# Reading a nanobody interface one substitution at a time

The target is a DUF5615 domain-containing protein from the Patescibacteria group.

Target sequence: MIKFLADENIAFRVIETLREEKFNVLSIYEEKLSGLSDEKILRMAQRQKRIILTHDKDFGNLIHQPHQLHSGIILLRLKNQSPQNVINHLIPFLKKIKLDKIKNRLVVFQEGRIRII

Starting nanobody, numbered sequentially rather than by an antibody scheme: QVQLVESGGALVQPGGSLRLSCAASGRIFSIAKMRWYRQAPGKEREWVAYIGPEGDLILYEDSVKGRFTISRDDARNTVYLQMNSLKPEDTAVYYCAAADTRGYRPKFYWGQGTQVTVSS

Predicted complex (target, then binder):
């Protein structure tokens, strides 16, 4: 089962849809942990073996630091950041992909392409 | 039924120390993620420190890191917050919270708070 950690900026509708599709999602907002730094979010996600779901490009920079561990990051860089547009791109991808392809990887969503790094 | 009771709040001078305690009743202590929050006058409640059920993950808000230490005593169902090098900006009502995340959505339990005042 793929497990996620959604940072505080992920819309509730996106989280709700993921749960309807049977994904396990921990929400920083619902956990009342708004204000955690990106470094602390990385530590929590790594410890709990959760893939981070975020709009924050700075997570891409953090994973290049020496000894930085993570269990995977999905970075949403869509021009249209509406919850419905995020759902329309994210859900079909997750239904087709196997965990082994995205575990410990950086996945970047942009219009017209998805990159797995 | 779950109850959380904070104690240890006091008036203290800048640079002083206090130890807060949060006693938990019921079975929540062994399964919950325990936290301290604080709320200064006119501000929203903010997270201060986090400790996992087995003490394996400990996090601090940046402004208290190095000055505050969260710990747990499983035999007494108690979480502590040791506060050193206190500053006037640490003045707040401090709340203990437990989050049970086993269900579909997190369920939060709160204590009633204990007042900490740091003043000359």
């Amino acid at each position: 089962m793929i497990k996620f950690l959604a940072d505080e900026n992920i819309a509730f509708r996106v989280i709700e849809t993921l749960r309807e599709e049977k994904f396990n999602v921990l929400s920083i907002y619902e956990e009342k942990l708004s204000g955690l730094s990106d470094e602390k979010i990385l530590r929590m996600a790594q410890r709990q073996k959760r893939i981070i779901l975020t709009h924050d490009k700075d997570f891409g920079n953090l994973i290049h630091q020496p000894h930085q561990l993570h269990s995977g990051i999905i970075l949403l860089r869509l021009k249209n950041q509406s919850p419905q547009n995020v759902i329309n791109h994210l859900i079909p991808f997750l239904k087709k992909i196997k965990l082994d392809k995205i575990k410990n990887r950086l996945v970047v969503f942009q219009e017209g392409r998805i990159r797995i790094i | 039924q779950v109850q959380l009771v904070e104690s240890g709040g006091a008036l203290v001078q800048p640079g002083g120390s206090l130890r807060l305690s949060c006693a938990a009743s019921g079975r929540i202590f062994s399964i919950a993620k325990m936290r301290w929050y604080r709320q200064a006058p006119g501000k929203e409640r903010e997270w201060v420190a986090y400790i996992g059920p087995e003490g394996d993950l400990i996090l601090y808000e940046d402004s208290v890191k190095g000055r505050f230490t969260i710990s747990r005593d499983d035999a007494r169902n108690t979480v502590y917050l040791q506060m050193n090098s206190l500053k006037p900006e640490d003045t707040a009502v401090y709340y203990c919270a437990a989050a049970d995340t086993r269900g579909y959505r997190p369920k939060f339990y709160w204590g009633q708070g204990t007042q900490v005042t740091v003043s000359s």

Every structure and every effect on binding described here is computed, not measured.

## Arg35 to Ile

Problem: The starting nanobody has no reliable modelled placement on the target, so its contacts are unknown. What happens when its CDR1 trades a charge for a branched hydrocarbon, Arg35 to Ile?

Solution: Predicted binding is reduced, and the start remains the reference, the design to beat. This variant cannot be placed reliably either, though arginine's charge or reach may matter.

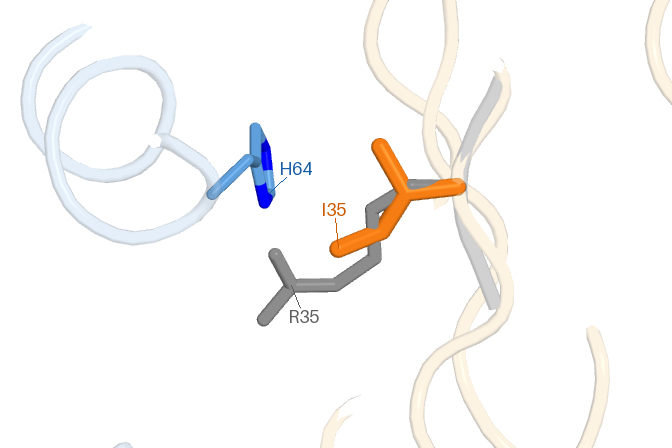
Arg35 to Ile near target His64, with the old binder laid onto the new pose, the old side chain gray, the new one orange and the target residue blue. Throughout, dashed lines are the polar contacts of just the one model drawn; the discussion ignores those that don't recur across predictions.

## Pro106 to Asn

Problem: Pro106 restricts the backbone of the binder's CDR3 and has no known partner. Does the more flexible, polar Pro106 to Asn help?

Solution: The variant is inferior by the score and is set aside. Its placement is uncertain, but the loop may benefit from proline's rigidity.

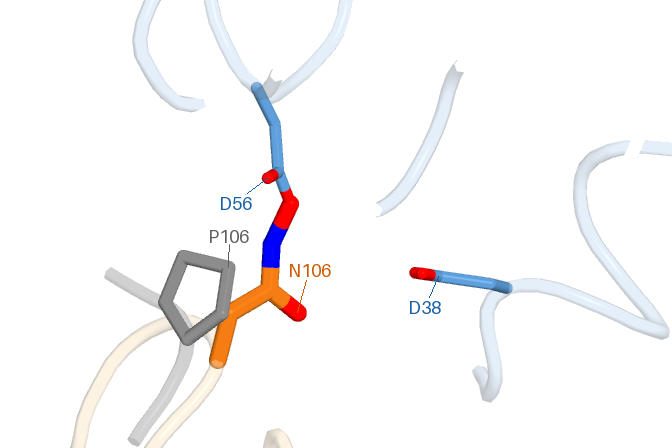
Pro106 to Asn, overlaid in the new pose, with target Asp38 and Asp56.

## Tyr50 to Ile

Problem: In the binder's CDR2, where contacts are also undefined, Tyr50 to Ile removes an aromatic ring and a hydroxyl. What follows?

Solution: Predicted binding is reduced, so tyrosine stays. Without a dependable pose, we cannot tell which feature is missed.

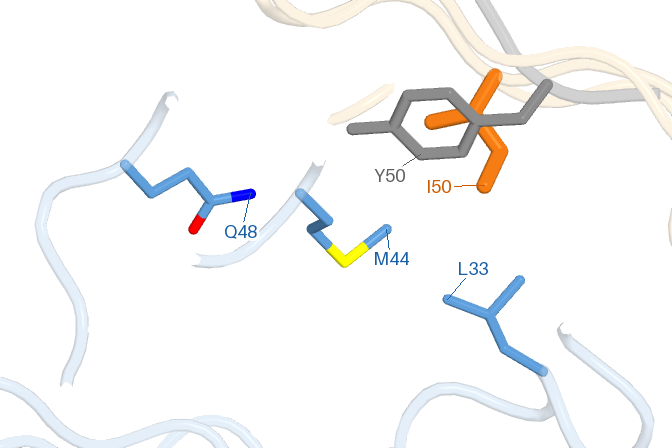
Tyr50 to Ile with target Leu33, Met44 and Gln48.

## Pro106 to His

Problem: Pro106 to His puts a polar aromatic ring into CDR3, at a position whose partners remain unknown. How does it compare with proline?

Solution: It is inferior by the score, and the pose is still unresolved. As with asparagine, losing proline's backbone constraint is a possible cause.

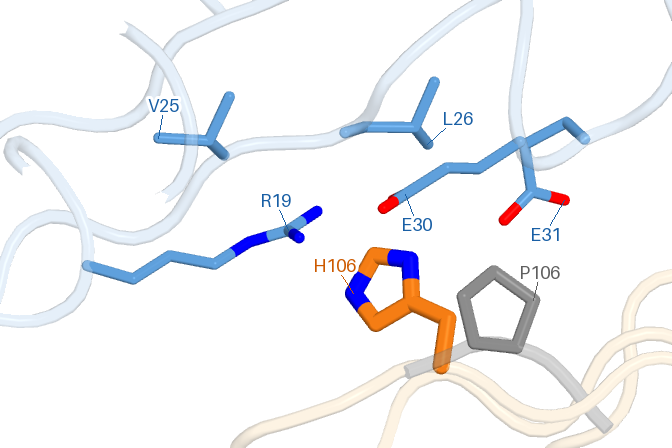
Pro106 to His with target Arg19, Val25, Leu26, Glu30 and Glu31.

## Phe108 to Gln

Problem: The binder's Phe108 lies later in CDR3, with no assigned contacts. What does replacing its ring with an amide, Phe108 to Gln, do?

Solution: The substitution reduces predicted binding and is dropped. No trustworthy pose emerges, but a broad nonpolar surface may be useful here.

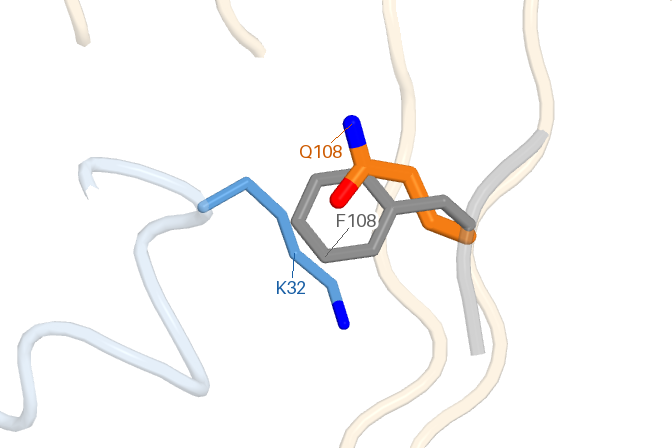
Phe108 to Gln, overlaid in the new pose, beside target Lys32.

## Phe108 to Asn

Problem: Does a shorter amide at the same position, Phe108 to Asn, behave differently?

Solution: This variant is also inferior to the reference by the score, and its placement is equally unclear. Together, the amides suggest a preference for phenylalanine's bulk or hydrophobicity.

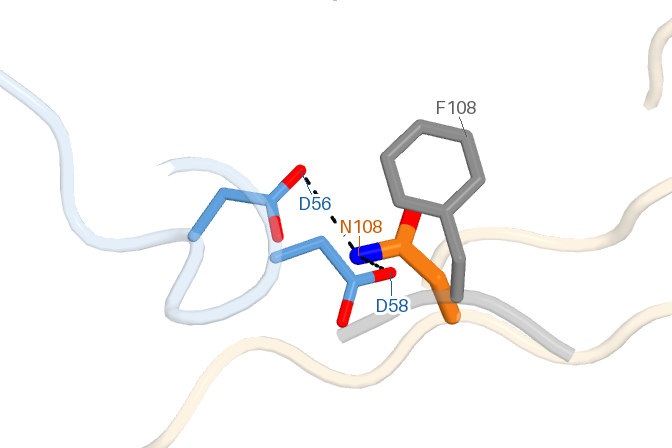
Phe108 to Asn, overlaid in the new pose, with target Asp56 and Asp58.

## Asp56 to Tyr

Problem: The binder's Asp56, in CDR2, has no established partner. How does exchanging a small acid for a large aromatic, Asp56 to Tyr, fare?

Solution: Predicted binding is reduced, and aspartate is kept. Lost charge or added bulk could be responsible; the model is too uncertain to say.

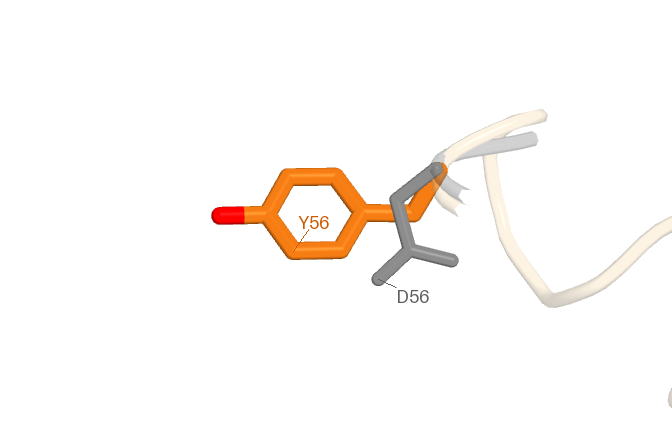
Asp56 to Tyr, overlaid in the new pose, with no target residue close enough to draw.

## Arg105 to Ser

Problem: Arg105 to Ser shortens and neutralizes a CDR3 side chain whose contacts are undetermined. Which way does the prediction move?

Solution: Serine is inferior by the score, so the start remains the reference. There are no reliable contacts to explain the result.

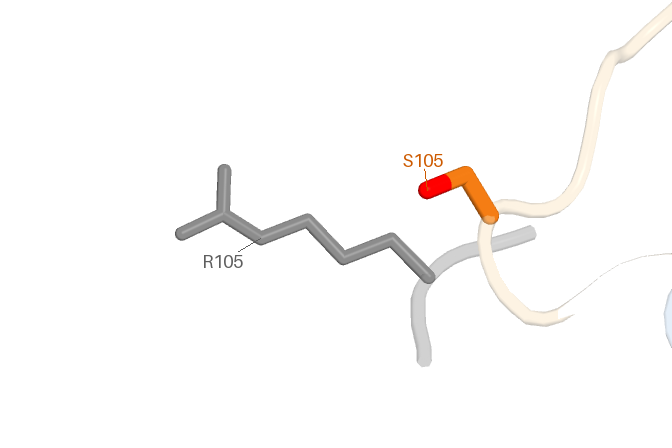
Arg105 to Ser, overlaid in the new pose, with no target residue in drawing range.

## Tyr104 to Gly

Problem: The binder's neighboring Tyr104 likewise has no known contacts. What if its side chain is removed altogether, Tyr104 to Gly?

Solution: Predicted binding is improved, and this variant becomes the reference. The nanobody now takes a credible pose, in which Gly104 just grazes target Arg19. So light a contact suggests an indirect benefit: glycine may remove an obstruction or let CDR3 bend to fit.

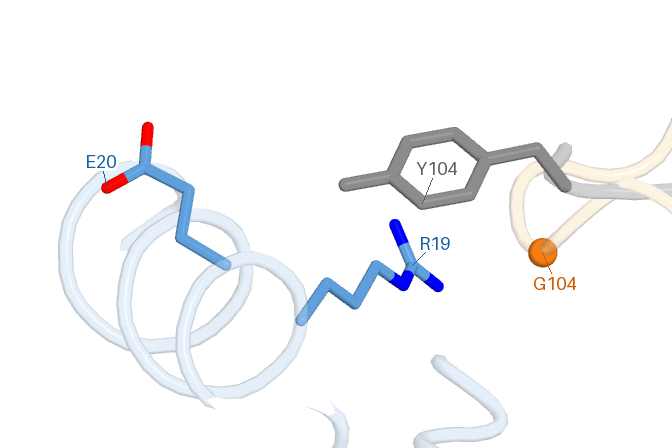
Tyr104 to Gly with target Arg19 and Glu20.

## Arg105 to Met

Problem: In the new reference, the binder's Arg105 rests against target Phe12 and Glu30 and forms a salt bridge with the latter, but lies near the like-charged target Arg19. How does the long, neutral replacement Arg105 to Met fare?

Solution: Predicted binding is reduced, so arginine stays. The pose becomes uncertain again, suggesting that pairing with a target acid outweighs the nearby repulsion. That would fit the serine result too.

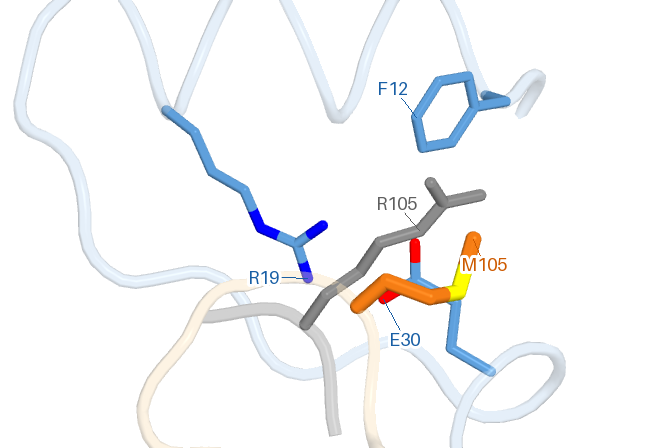
Arg105 to Met with target Phe12, Arg19 and Glu30.

## Gly52 to Asp

Problem: Gly52, in the binder's CDR2, makes no consistent contact with the target. What does adding an acid, Gly52 to Asp, do?

Solution: The variant is superior by the score and becomes the reference, carrying Gly104 with it. Asp52 has no regular partner either, so direct contacts do not explain the gain.

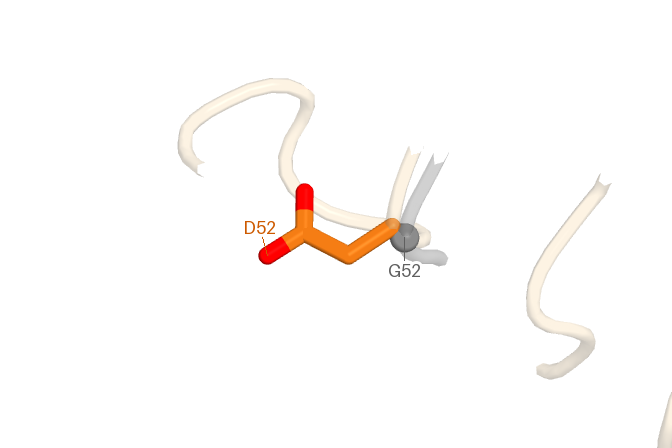
Gly52 to Asp, with no target residue near enough to show.

## Lys33 to Leu

Problem: The binder's Lys33, in CDR1, forms a salt bridge with target Glu31. What is the effect of the nonpolar substitution Lys33 to Leu?

Solution: Predicted binding is greatly reduced, and the reference stands. The nanobody no longer settles into a reliable pose. Leucine gives up the charge pair, and its forked, nonpolar end may fit poorly beside the target's acid.

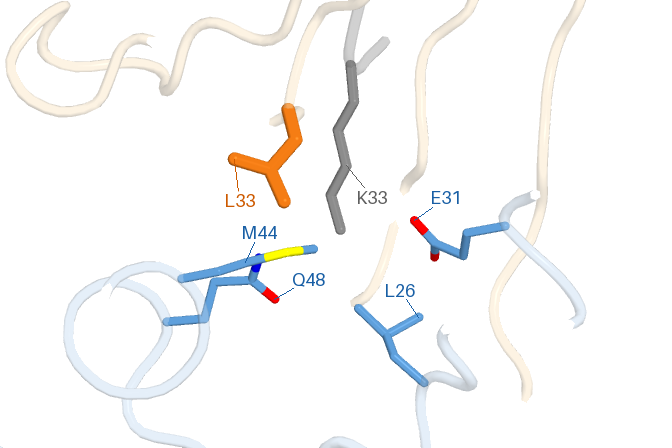
Lys33 to Leu with target Leu26, Glu31, Met44 and Gln48.

## Asp100 to Val

Problem: Asp100, in the binder's CDR3, has no persistent target contact. Does making it hydrophobic, Asp100 to Val, matter?

Solution: Predicted binding is essentially unchanged, and valine is not adopted. It finds no lasting partner itself. Elsewhere, binder Thr101 gains a hydrogen bond to target Glu31, the Gly104 backbone gains one to target Arg19, and Arg105 pairs with target Glu16. Extra modelled contacts need not make a better design.

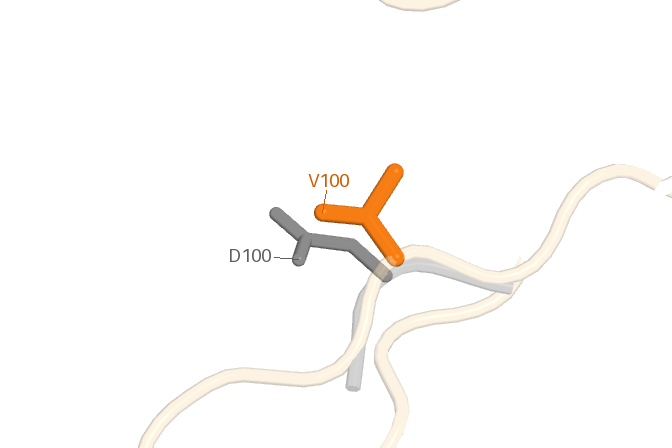
Asp100 to Val, with no target residue close enough to appear.

## Lys33 to Thr

Problem: Lys33 still pairs with target Glu31 in the reference. What happens with a short, polar side chain at this CDR1 position, Lys33 to Thr?

Solution: Predicted binding is greatly improved, making this the reference. Thr33 only brushes target Glu31, but the surrounding interface shifts. Binder Asp52 and Glu54 gain salt bridges to target Arg47, and Thr101 settles against target Glu31. Meanwhile, binder Ile58 loses its backbone hydrogen bond to target Arg43, and Arg105 loses its packing with target Phe12 and its bridge to target Glu30.

Leucine and threonine both remove lysine's charge, so that loss alone cannot explain their opposite outcomes. Threonine's smaller size and polarity probably permit a seating that neither longer residue allows.

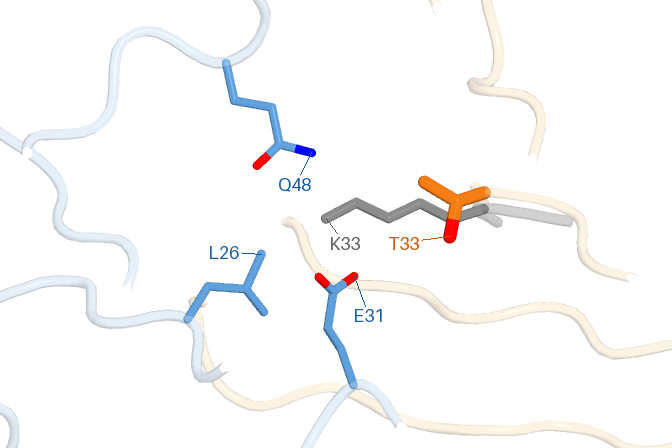
Lys33 to Thr with target Leu26, Glu31 and Gln48.

## Thr101 to Phe

Problem: The binder's Thr101, in CDR3, now lies against target Leu26 and Glu31. How does a larger packing surface, Thr101 to Phe, fare?

Solution: The variant is far inferior by the score and is discarded. Phenylalanine touches the same residues, but binder Arg102 loses its backbone hydrogen bond to target Asn24. The ring may push this stretch of loop out of position.

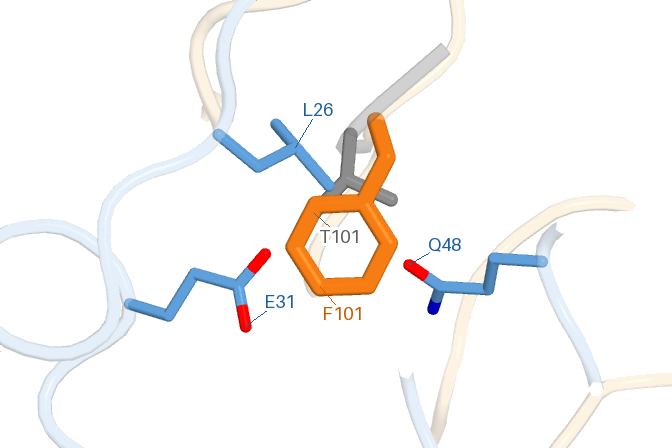
Thr101 to Phe with target Leu26, Glu31 and Gln48.

## Glu54 to Ala

Problem: Glu54, in the binder's CDR2, forms a salt bridge with target Arg47. What follows from trimming it, Glu54 to Ala?

Solution: Predicted binding stays about the same, and the reference keeps glutamate. Ala54 makes no sustained contact, and binder Asp52 also loses its bridge to target Arg47. These bridges appear dispensable, perhaps because pairing charges scarcely repays the cost of taking them out of water.

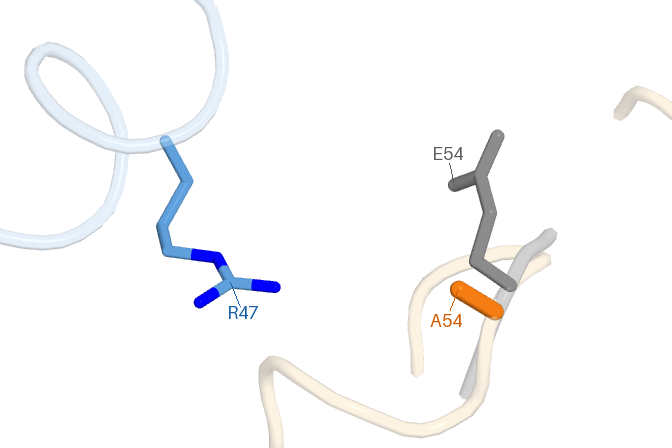
Glu54 to Ala beside target Arg47.

## Pro106 to Tyr

Problem: The binder's Pro106 now nestles against target Glu30 and Glu31. What does Pro106 to Tyr do by placing a large ring and a hydroxyl at this point in CDR3?

Solution: It sharply reduces predicted binding, so proline stays. The pose is no longer dependable. With asparagine and histidine also inferior in the starting background, proline's compact shape or backbone constraint seems important.

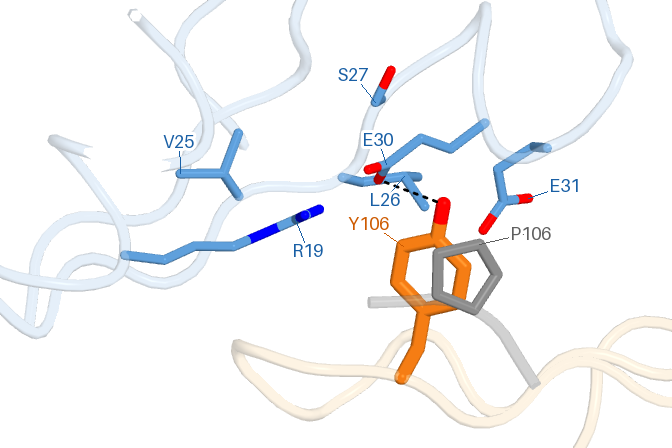
Pro106 to Tyr with target Arg19, Val25, Leu26, Ser27, Glu30 and Glu31.

## Leu57 to Tyr

Problem: Leu57, in the binder's CDR2, sits against a target helix at Arg43, Met44 and Arg47. How does Leu57 to Tyr suit that surface?

Solution: Tyrosine is inferior by the score and is not kept. It retains those contacts and adds a hydrogen bond to the backbone of target Lys40. However, binder Asp62 loses its salt bridge to that lysine, while binder Lys65 brings a like charge close to it. Target Arg47 also loses its bridge with binder Glu54 and its packing with binder Asp56. The larger ring probably disturbs its neighbors more than the new bond can repay.

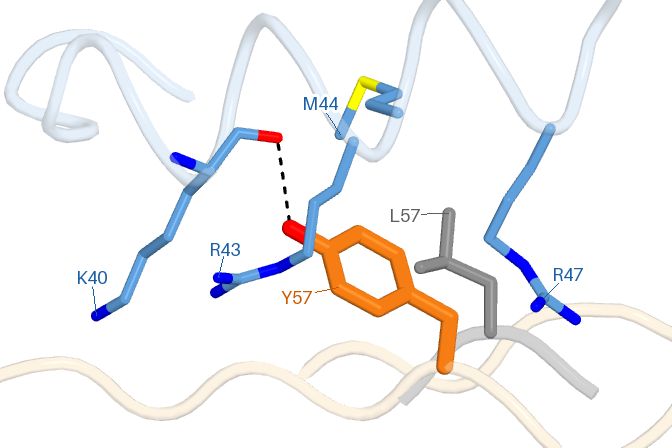
Leu57 to Tyr with target Lys40, Arg43, Met44 and Arg47.

## What the predictions favor

The best design carries Tyr104 to Gly, Gly52 to Asp and Lys33 to Thr. It is far superior to the start by the score, and its interface is predicted with confidence.

Final sequence: QVQLVESGGALVQPGGSLRLSCAASGRIFSIATMRWYRQAPGKEREWVAYIDPEGDLILYEDSVKGRFTISRDDARNTVYLQMNSLKPEDTAVYYCAAADTRGGRPKFYWGQGTQVTVSS

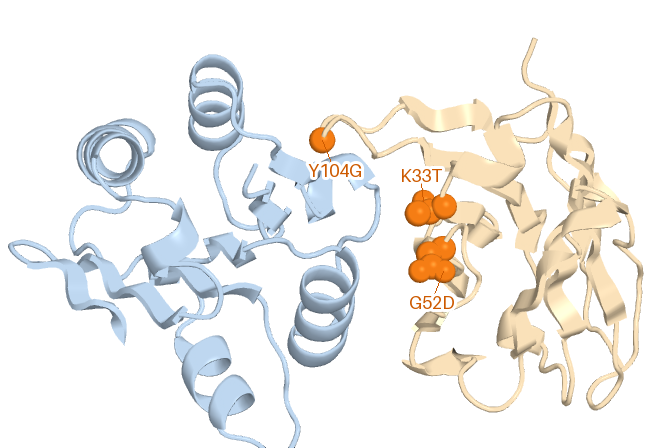
The final complex, with the target pale blue, the binder pale orange and the side chains that differ from the start as orange spheres.

Around target Glu31 and Lys32, the predictions favor polar anchors surrounded by rings. Binder Arg35 forms both a salt bridge with target Glu31 and a hydrogen bond to its backbone, while binder Tyr37 bonds to the backbone of both residues. Binder Pro106 meets target Glu30 and Glu31, and Phe108 and Trp110 lie against target Lys32. In hindsight, these contacts may explain the early losses at binder positions 35, 106 and 108.

Along the target helix from Lys40 to Gln48, the model favors nonpolar packing flanked by acids. Binder Tyr50 touches target Leu33 and Met44 and hydrogen-bonds to target Gln48. Binder Leu57 and Leu59 rest on the helix, and Trp47 covers nearby target Leu33 and Leu36. Binder Asp52 and Asp56 pair with target Arg47, and Asp62 with target Lys40, whereas the acid at binder position 54 appears optional.

The predictions also favor small binder residues at 33, 101 and 104, namely threonine, threonine and glycine. In this arrangement the CDR3 backbone bonds to target Asn24 and Arg19, and binder Arg105 pairs with target Glu16. They argue against leucine at 33, aromatic bulk at 57 or 101, removing the charge at 35, 56 or 105, and giving up the rings at 50, 106 or 108.